Q: What surface does this minibinder cover on its target, a secreted endonuclease from Legionella?

A: The site is a mostly helical face with adjoining loops, where hydrophobic and polar side chains lie together.

Q: Here is the target sequence: MKRHLIISLLALIMTACAVKDKQYYQAHPEELQKALMGCPNQSPRYVSCSQLKSIALTFNELASQLQANPQKFGNKILELQQQIAQKKEQLKNNPENKQEIQDALQKKQQELTDRLIMVKLFESPAR

And here is the starting binder, 65 residues long: SKEEEAKKLMEQLQQLMQKLQEALKKMADDDDDDDDDDDIIAVKIIFNMIMPLAKLMRKLARLLR

Predicted structure:
């Protein structure tokens, strides 16, 4: 069955590369900017202008926070990393509220990812 | 000289940050989200300031290395 797993993984990868959905634009701010130029009149095939707006609103808020207080922004990244590690440790004990902890973990991971994207966006190219 | 170019870029960066802060203040008075078309125009304007701000910061960092 190893061949069927490999074929299934390749099909999943091909579909993800061919489909530019909400998660794609969350990870690619330059493509988000291009797609927003068409809003509200035109949107990409697999996302709405409301979804693009929501992503851009999140980035606008994070940029405001980064501009206002870069040290506090960095401290929040460290807090999120620590909270993620703590929730992963809690899940090892197979707790009764496992689903609640998993949902909070996913939310914290997305919050961290968005902030790291903003830092990378403003960071100079490596050396 | 690189020092004068870096100073010029820092001034451009500060101007753009000030414009961004002013735009964010305008949006803070409007927390009514029943008109998505007006909201997306405001969000789009602000995001279009963020992208060149990031490019200026990358250019400045290259000059200062």
């Amino acid at each position: 069955m190893k061949r069927h797993l490999i074929i299934s993984l390749l099909a999943l990868i091909m579909t993800a590369c061919a489909v530019k959905d909400k998660q794609y634009y969350q990870a690619h701010p330059e493509e988000l900017q291009k797609a927003l130029m068409g809003c509200p009149n035109q949107s990409p095939r697999y996302v709405s202008c409301s979804q693009l707006k929501s992503i851009a609103l999140t980035f606008n808020e994070l940029a405001s926070q980064l501009q206002a207080n870069p040290q506090k922004f960095g401290n929040k990244i460290l807090e999120l990393q620590q909270q993620i590690a703590q929730k992963k440790e809690q899940l090892k004990n197979n707790p009764e509220n496992k689903q609640e902890i998993q949902d909070a973990l996913q939310k914290k991971q997305q919050e961290l990812t968005d902030r790291l994207i903003m830092v990378k966006l403003f960071e100079s190219p490596a050396r | 000289s690189k020092e004068e170019e870096a100073k010029k870029l820092m001034e451009q960066l500060q101007q753009l940050m000030q414009k961004l802060q002013e735009a964010l203040k305008k949006m803070a008075d409007d927390d009514d989200d029943d008109d998505d078309d007006d909201d997306i125009i405001a969000v789009k304007i602000i995001f279009n300031m963020i992208m060149p701000l990031a490019k200026l910061m990358r250019k400045l960092a290259r000059l200062l290395r």

How is a change judged?

A: Each trial is compared with the template, the best design so far. Structures and outcomes alike are computed, with nothing measured. The starting design has no reliably predicted position on the target.

Q: What happens with I46V and L53S in the binder's second helix?

A: The pair comes out behind in the prediction. Both changes remove hydrophobic bulk, but neither design is placed reliably, so contacts cannot explain the result.

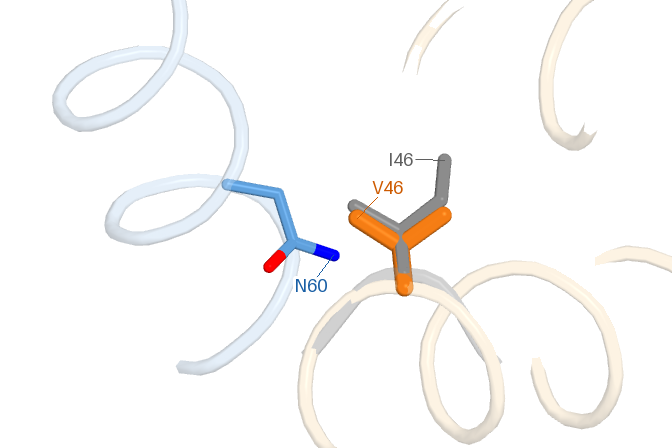
Binder change I46V near target N60, with the old side chain gray, the new one orange and target residues blue. These views use one predicted model apiece and draw its polar contacts as dashes; the description keeps to bonds found in a majority of the models.

Q: And F47R with A61R, in the same helix?

A: The modelled interface deteriorates. Long, positive arginines replace an aromatic ring and a methyl group, again with no dependable pose to interpret.

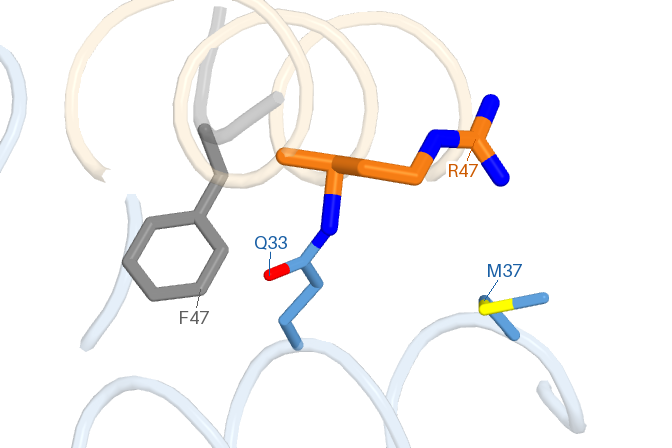
F47R with target Q33 and M37, the old binder laid onto the new pose.

Q: What about the neighbouring changes V43A and K44Y?

A: This trial also falls behind in the prediction. The second helix loses a branched side chain and trades a charge for a ring, while its placement stays uncertain.

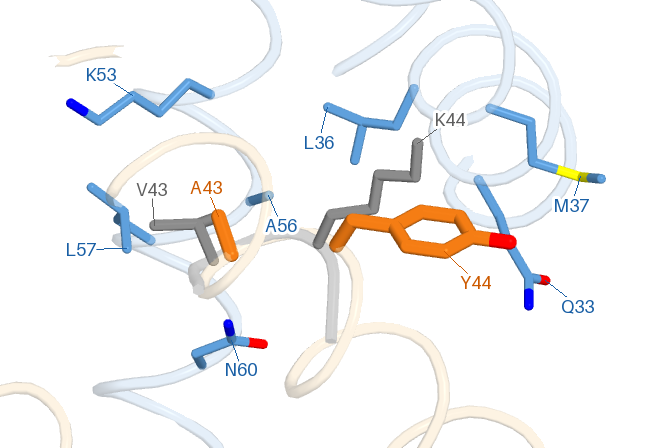
V43A and K44Y among target L36, M37, K53, A56 and L57.

Q: How do Q15E, in the first helix, and M57K, in the second, fare?

A: They come out far ahead in the prediction and enter the template. The binder now has a credible pose, in which its K57 hydrogen-bonds to target Q67 and rests against target F122. Lysine plausibly suits this spot because its carbon chain can cover a ring while its tip donates a hydrogen bond, which methionine's cannot. Binder E15 makes no lasting contact, though the trial does not separate the two changes.

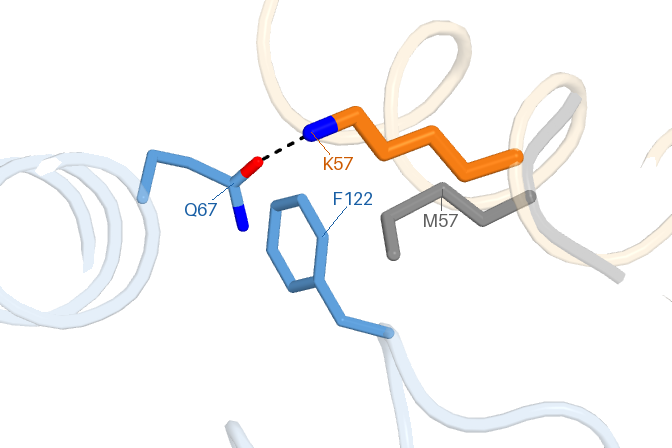
M57K beside target Q67 and F122.

Q: What do D39W and A61N do, toward opposite ends of the second helix?

A: The modelled interface deteriorates sharply. In the template, binder D39 only grazes target K53, and binder A61 grazes target S124. The variant has no reliable pose. Replacing a negative charge near a lysine with a bulky ring may contribute, but such light contacts explain little.

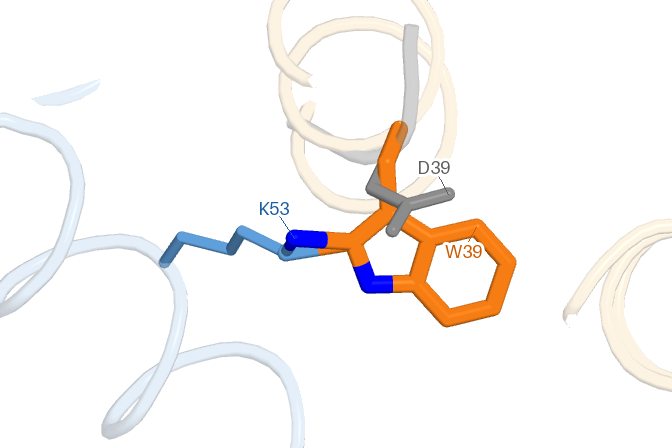
D39W beside target K53.

Q: Suppose the charges are reversed with K57E and R58E?

A: That design lands far behind in the prediction and cannot be placed with confidence. In the template, alongside the contacts of binder K57, binder R58 hydrogen-bonds to the backbone of target L121 and lies against target E123, S124 and P125. Glutamates cannot donate these hydrogen bonds, and target E123 may repel them.

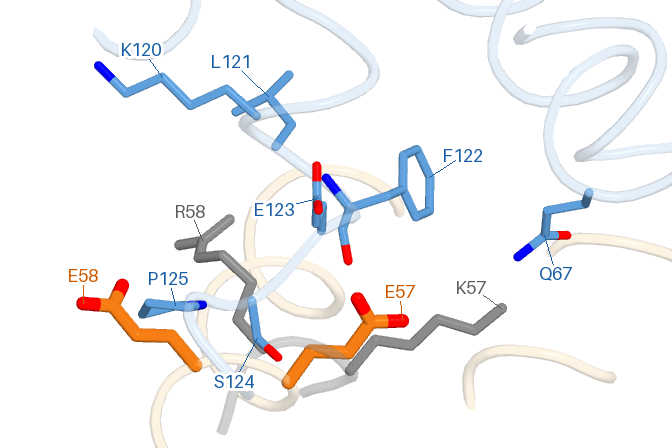
K57E and R58E with target Q67, L121, F122 and E123.

Q: What comes of I40L with N48S?

A: The modelled interface deteriorates greatly, leaving no trustworthy pose. Beforehand, binder I40 nestles against target C39, P40, C49 and K53, while binder N48 hydrogen-bonds to target Q33. Leucine branches differently from isoleucine and serine is shorter than asparagine, so either could spoil the fit.

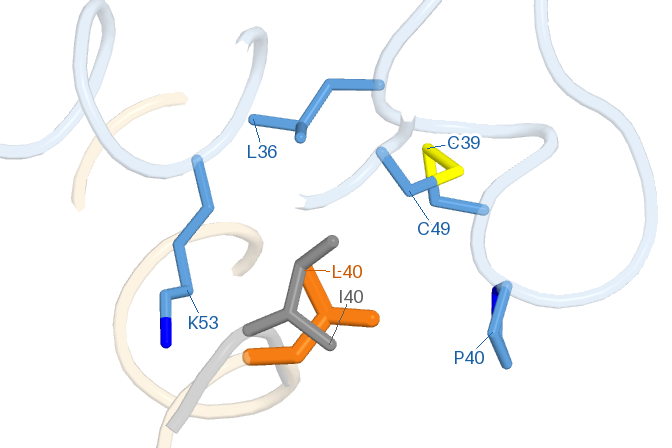
I40L among target L36, C39, P40, C49 and K53.

Q: And K44F, I50Y and A61V together?

A: They come out far behind in the prediction, with placement uncertain. The template's K44 hydrogen-bonds to the backbone of target L36, M37 and C39, which a phenylalanine side chain cannot do. Binder I50 sits against target A63 and F122, where tyrosine may be too large. Neither explanation is isolated from the other or from A61V.

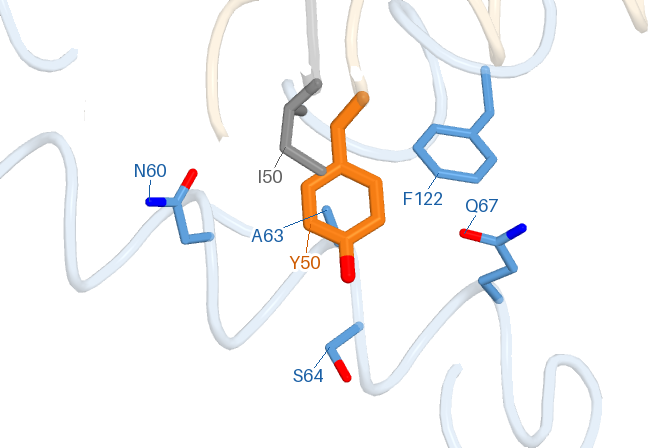
I50Y with target N60, A63, S64, Q67 and F122.

Q: How does M51L with A61L turn out?

A: The prediction puts it far behind, without a settled pose. Binder M51 reaches target P29, E30, Q33 and L121, linking distant parts of the target's sequence. Shorter, branched leucine may not span that space as flexible methionine does, though added bulk at binder position 61 could also matter.

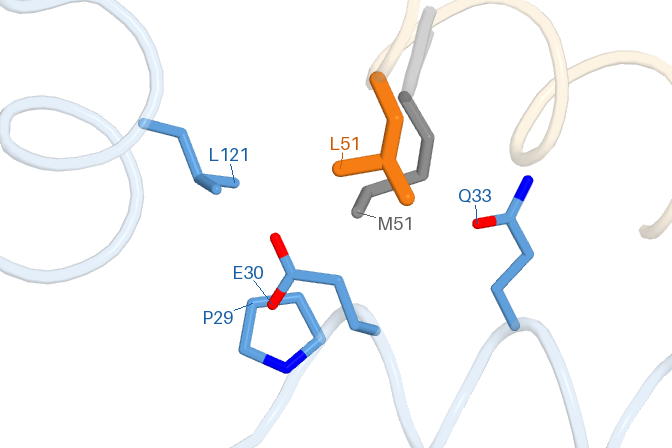
M51L among target P29, E30, Q33 and L121.

Q: What if I46V is paired with F47L?

A: The modelled interface deteriorates severely, and the pose becomes unreliable. Binder F47 lies among target P29, L32, Q33, L36, A56, F59 and N60, and binder I46 also leans on that asparagine. Leucine probably fills this largely hydrophobic patch less well than a ring. However, both trials containing I46V fall behind, so it may share the blame.

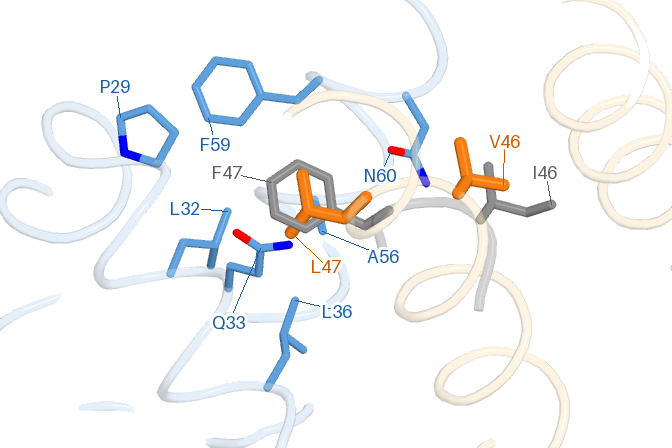
F47L and I46V with target L32, Q33, L36, F59 and N60.

Q: What about L24K, in the first helix, with D39E?

A: The modelled interface improves, and both join the template. Where binder D39 only brushes target K53, E39 lies against it and forms a salt bridge, probably through its longer reach. Binder K24 gains a faint touch on target S64. Elsewhere, binder D37 meets target P40, while binder R58 leaves target E123 and P125. The salt bridge is a plausible cause, but the changes arrive together.

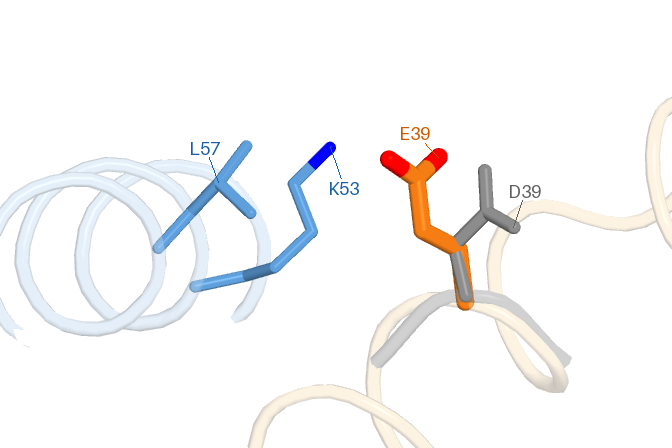
D39E beside target K53 and L57.

Q: How do the loop changes D30A and R65Q compare?

A: They come out about level in the prediction, so the template stays. Binder position 30 has no stable contact either way, and Q65 gives up only the arginine's slight touch on target P125. Binder I41 and F47 gain packing against target P40 and P29 respectively, without evident benefit.

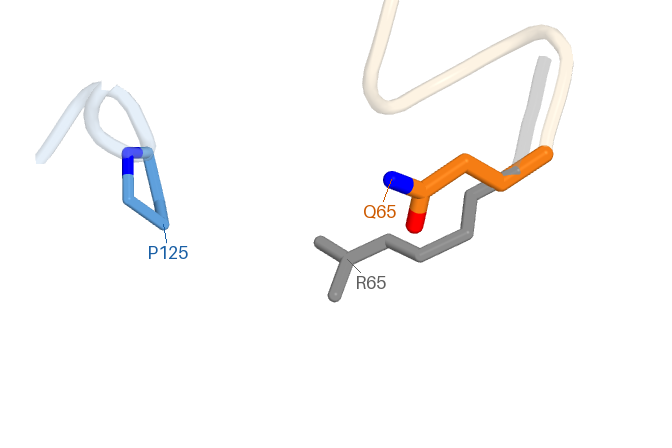
R65Q near target P125.

Q: And A6V, in the first helix, with I41E, in the second?

A: This pair falls far behind in the prediction. Binder position 6 stays off the target, and E41 loses the isoleucine's light contact with target P40. Binder K44 also loses its hydrogen bond to the backbone of target L36, although binder F47 and I50 gain some packing. The new charge might distract that lysine, but the contacts hardly explain so large a drop.

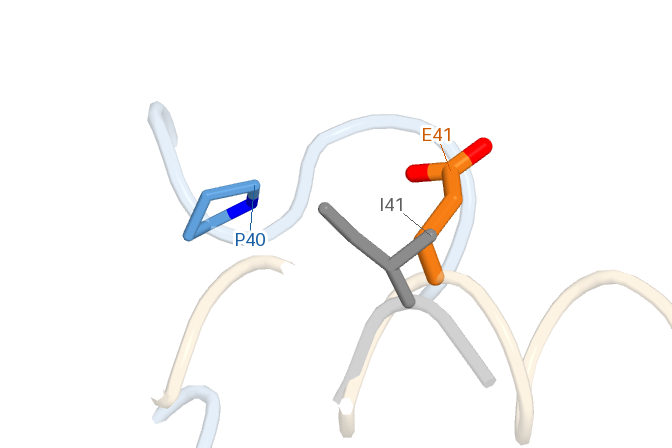
I41E near target P40.

Q: What follows from L13I, A61G and R65Q?

A: The design comes out ahead in the prediction and becomes the template. Binder positions 13, in the first helix, and 61 have no steady contact before or after, and Q65 again loses the touch on target P125. Binder R62 now rests on target A126. Glycine may let the helix end adjust, consistent with larger residues there appearing only in losing trials, but no change is isolated.

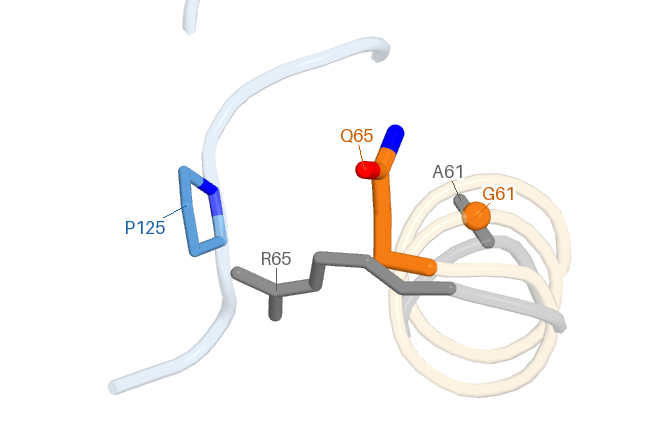
R65Q and A61G near target P125.

Q: What do E39W and A54Y do?

A: The modelled interface deteriorates sharply, with no dependable pose. Tryptophan cannot keep binder E39's salt bridge to target K53. Binder A54 sits against target L121 and F122, where a methyl group allows a close approach that tyrosine probably blocks. Either change could be responsible.

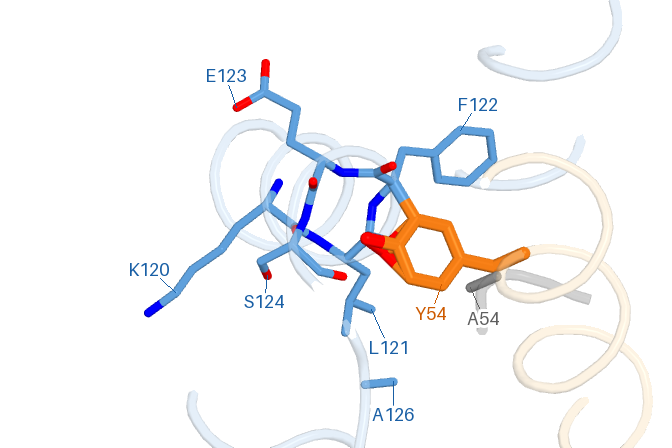
A54Y with target L121, F122 and neighbouring residues.

Q: How about I46F with R58F?

A: They end up far behind in the prediction, and the placement is lost. Binder I46 contacts target N60, while binder R58 lies along target L121, F122 and S124 and hydrogen-bonds to that leucine's backbone. Phenylalanine cannot supply this bond, and a ring at binder position 46 may crowd the interface.

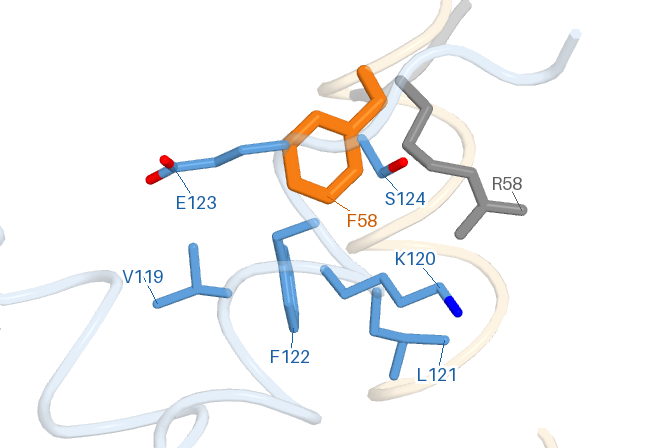
R58F with target V119 through S124, the variant laid onto the earlier design's pose.

Q: What happens when N48S accompanies I50V?

A: The modelled interface is essentially unchanged, and the template is kept. Binder S48 loses the hydrogen bond to target Q33, while binder V50 still reaches target A63 and F122. That bond thus seems dispensable, which casts suspicion on I40L in its earlier pairing with N48S, although the template differs.

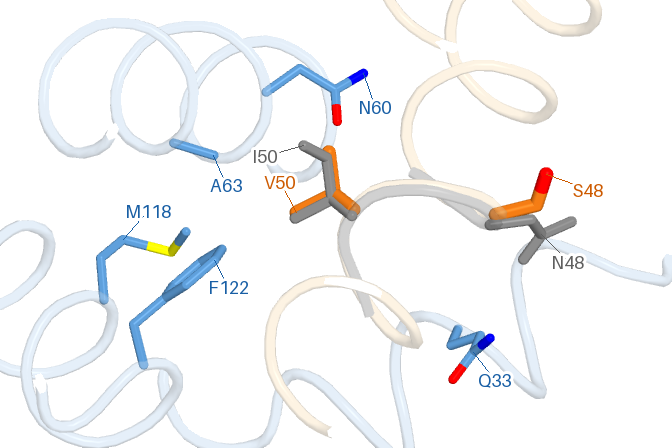
I50V and N48S with target Q33, N60, A63, M118 and F122.

Q: And I40V with R58A?

A: The prediction leaves this pair far behind. Binder V40 keeps target C39 and K53 but loses P40 and C49. Binder A58 touches only target E123, giving up the arginine's backbone bond and packing. Binder K57 also parts from target Q67, and binder R62 from target A126. Shortening both side chains appears to loosen both ends of the helix.

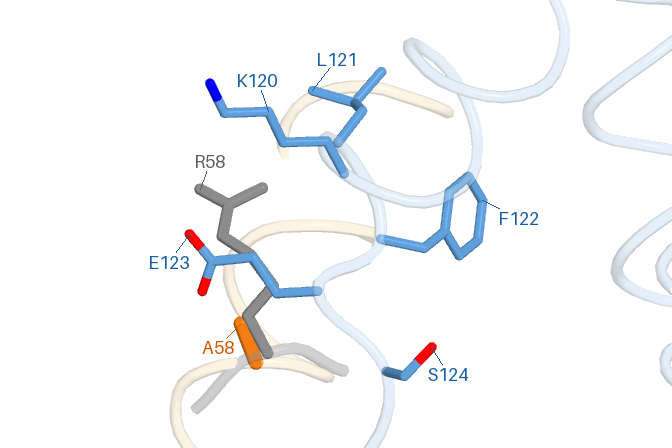
R58A with target K120, L121, F122, E123 and S124.

Q: Which design is best overall?

A: It carries L13I, Q15E, L24K, D39E, M57K, A61G and R65Q, and comes out far ahead of the start, with a confidently predicted interface. Its sequence is: SKEEEAKKLMEQIQELMQKLQEAKKKMADDDDDDDDDDEIIAVKIIFNMIMPLAKLKRKLGRLLQ

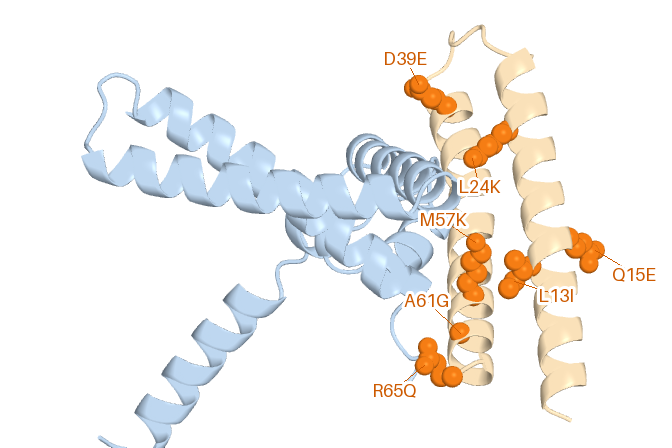
The whole final complex, with the target pale blue, the binder pale orange and side chains that differ from the start as orange spheres.

Q: What does this target want from a binder?

A: The predictions favor one long helix with a hydrophobic middle and polar anchors on either side, though combined changes make each residue's role an inference. In the middle, they favor aromatic F47, flexible M51, small A54 and compact, branched side chains at binder positions 43, 46 and 50, with valine apparently tolerated at 50.

At one end, they favor binder E39 reaching target K53, binder I40 fitting beside target P40 and C49, and binder K44 donating hydrogen bonds to the target backbone. At the other, they favor long donors: binder K57 for target Q67 and F122, and binder R58 for the backbone of target L121.

Binder positions 30, 48 and 65 seem more forgiving. The predictions disfavor designs that replace the basic anchors with acidic, aromatic or tiny residues, reshape the close packing, put an acid at binder position 41, or add bulk at binder positions 50, 54 or 61.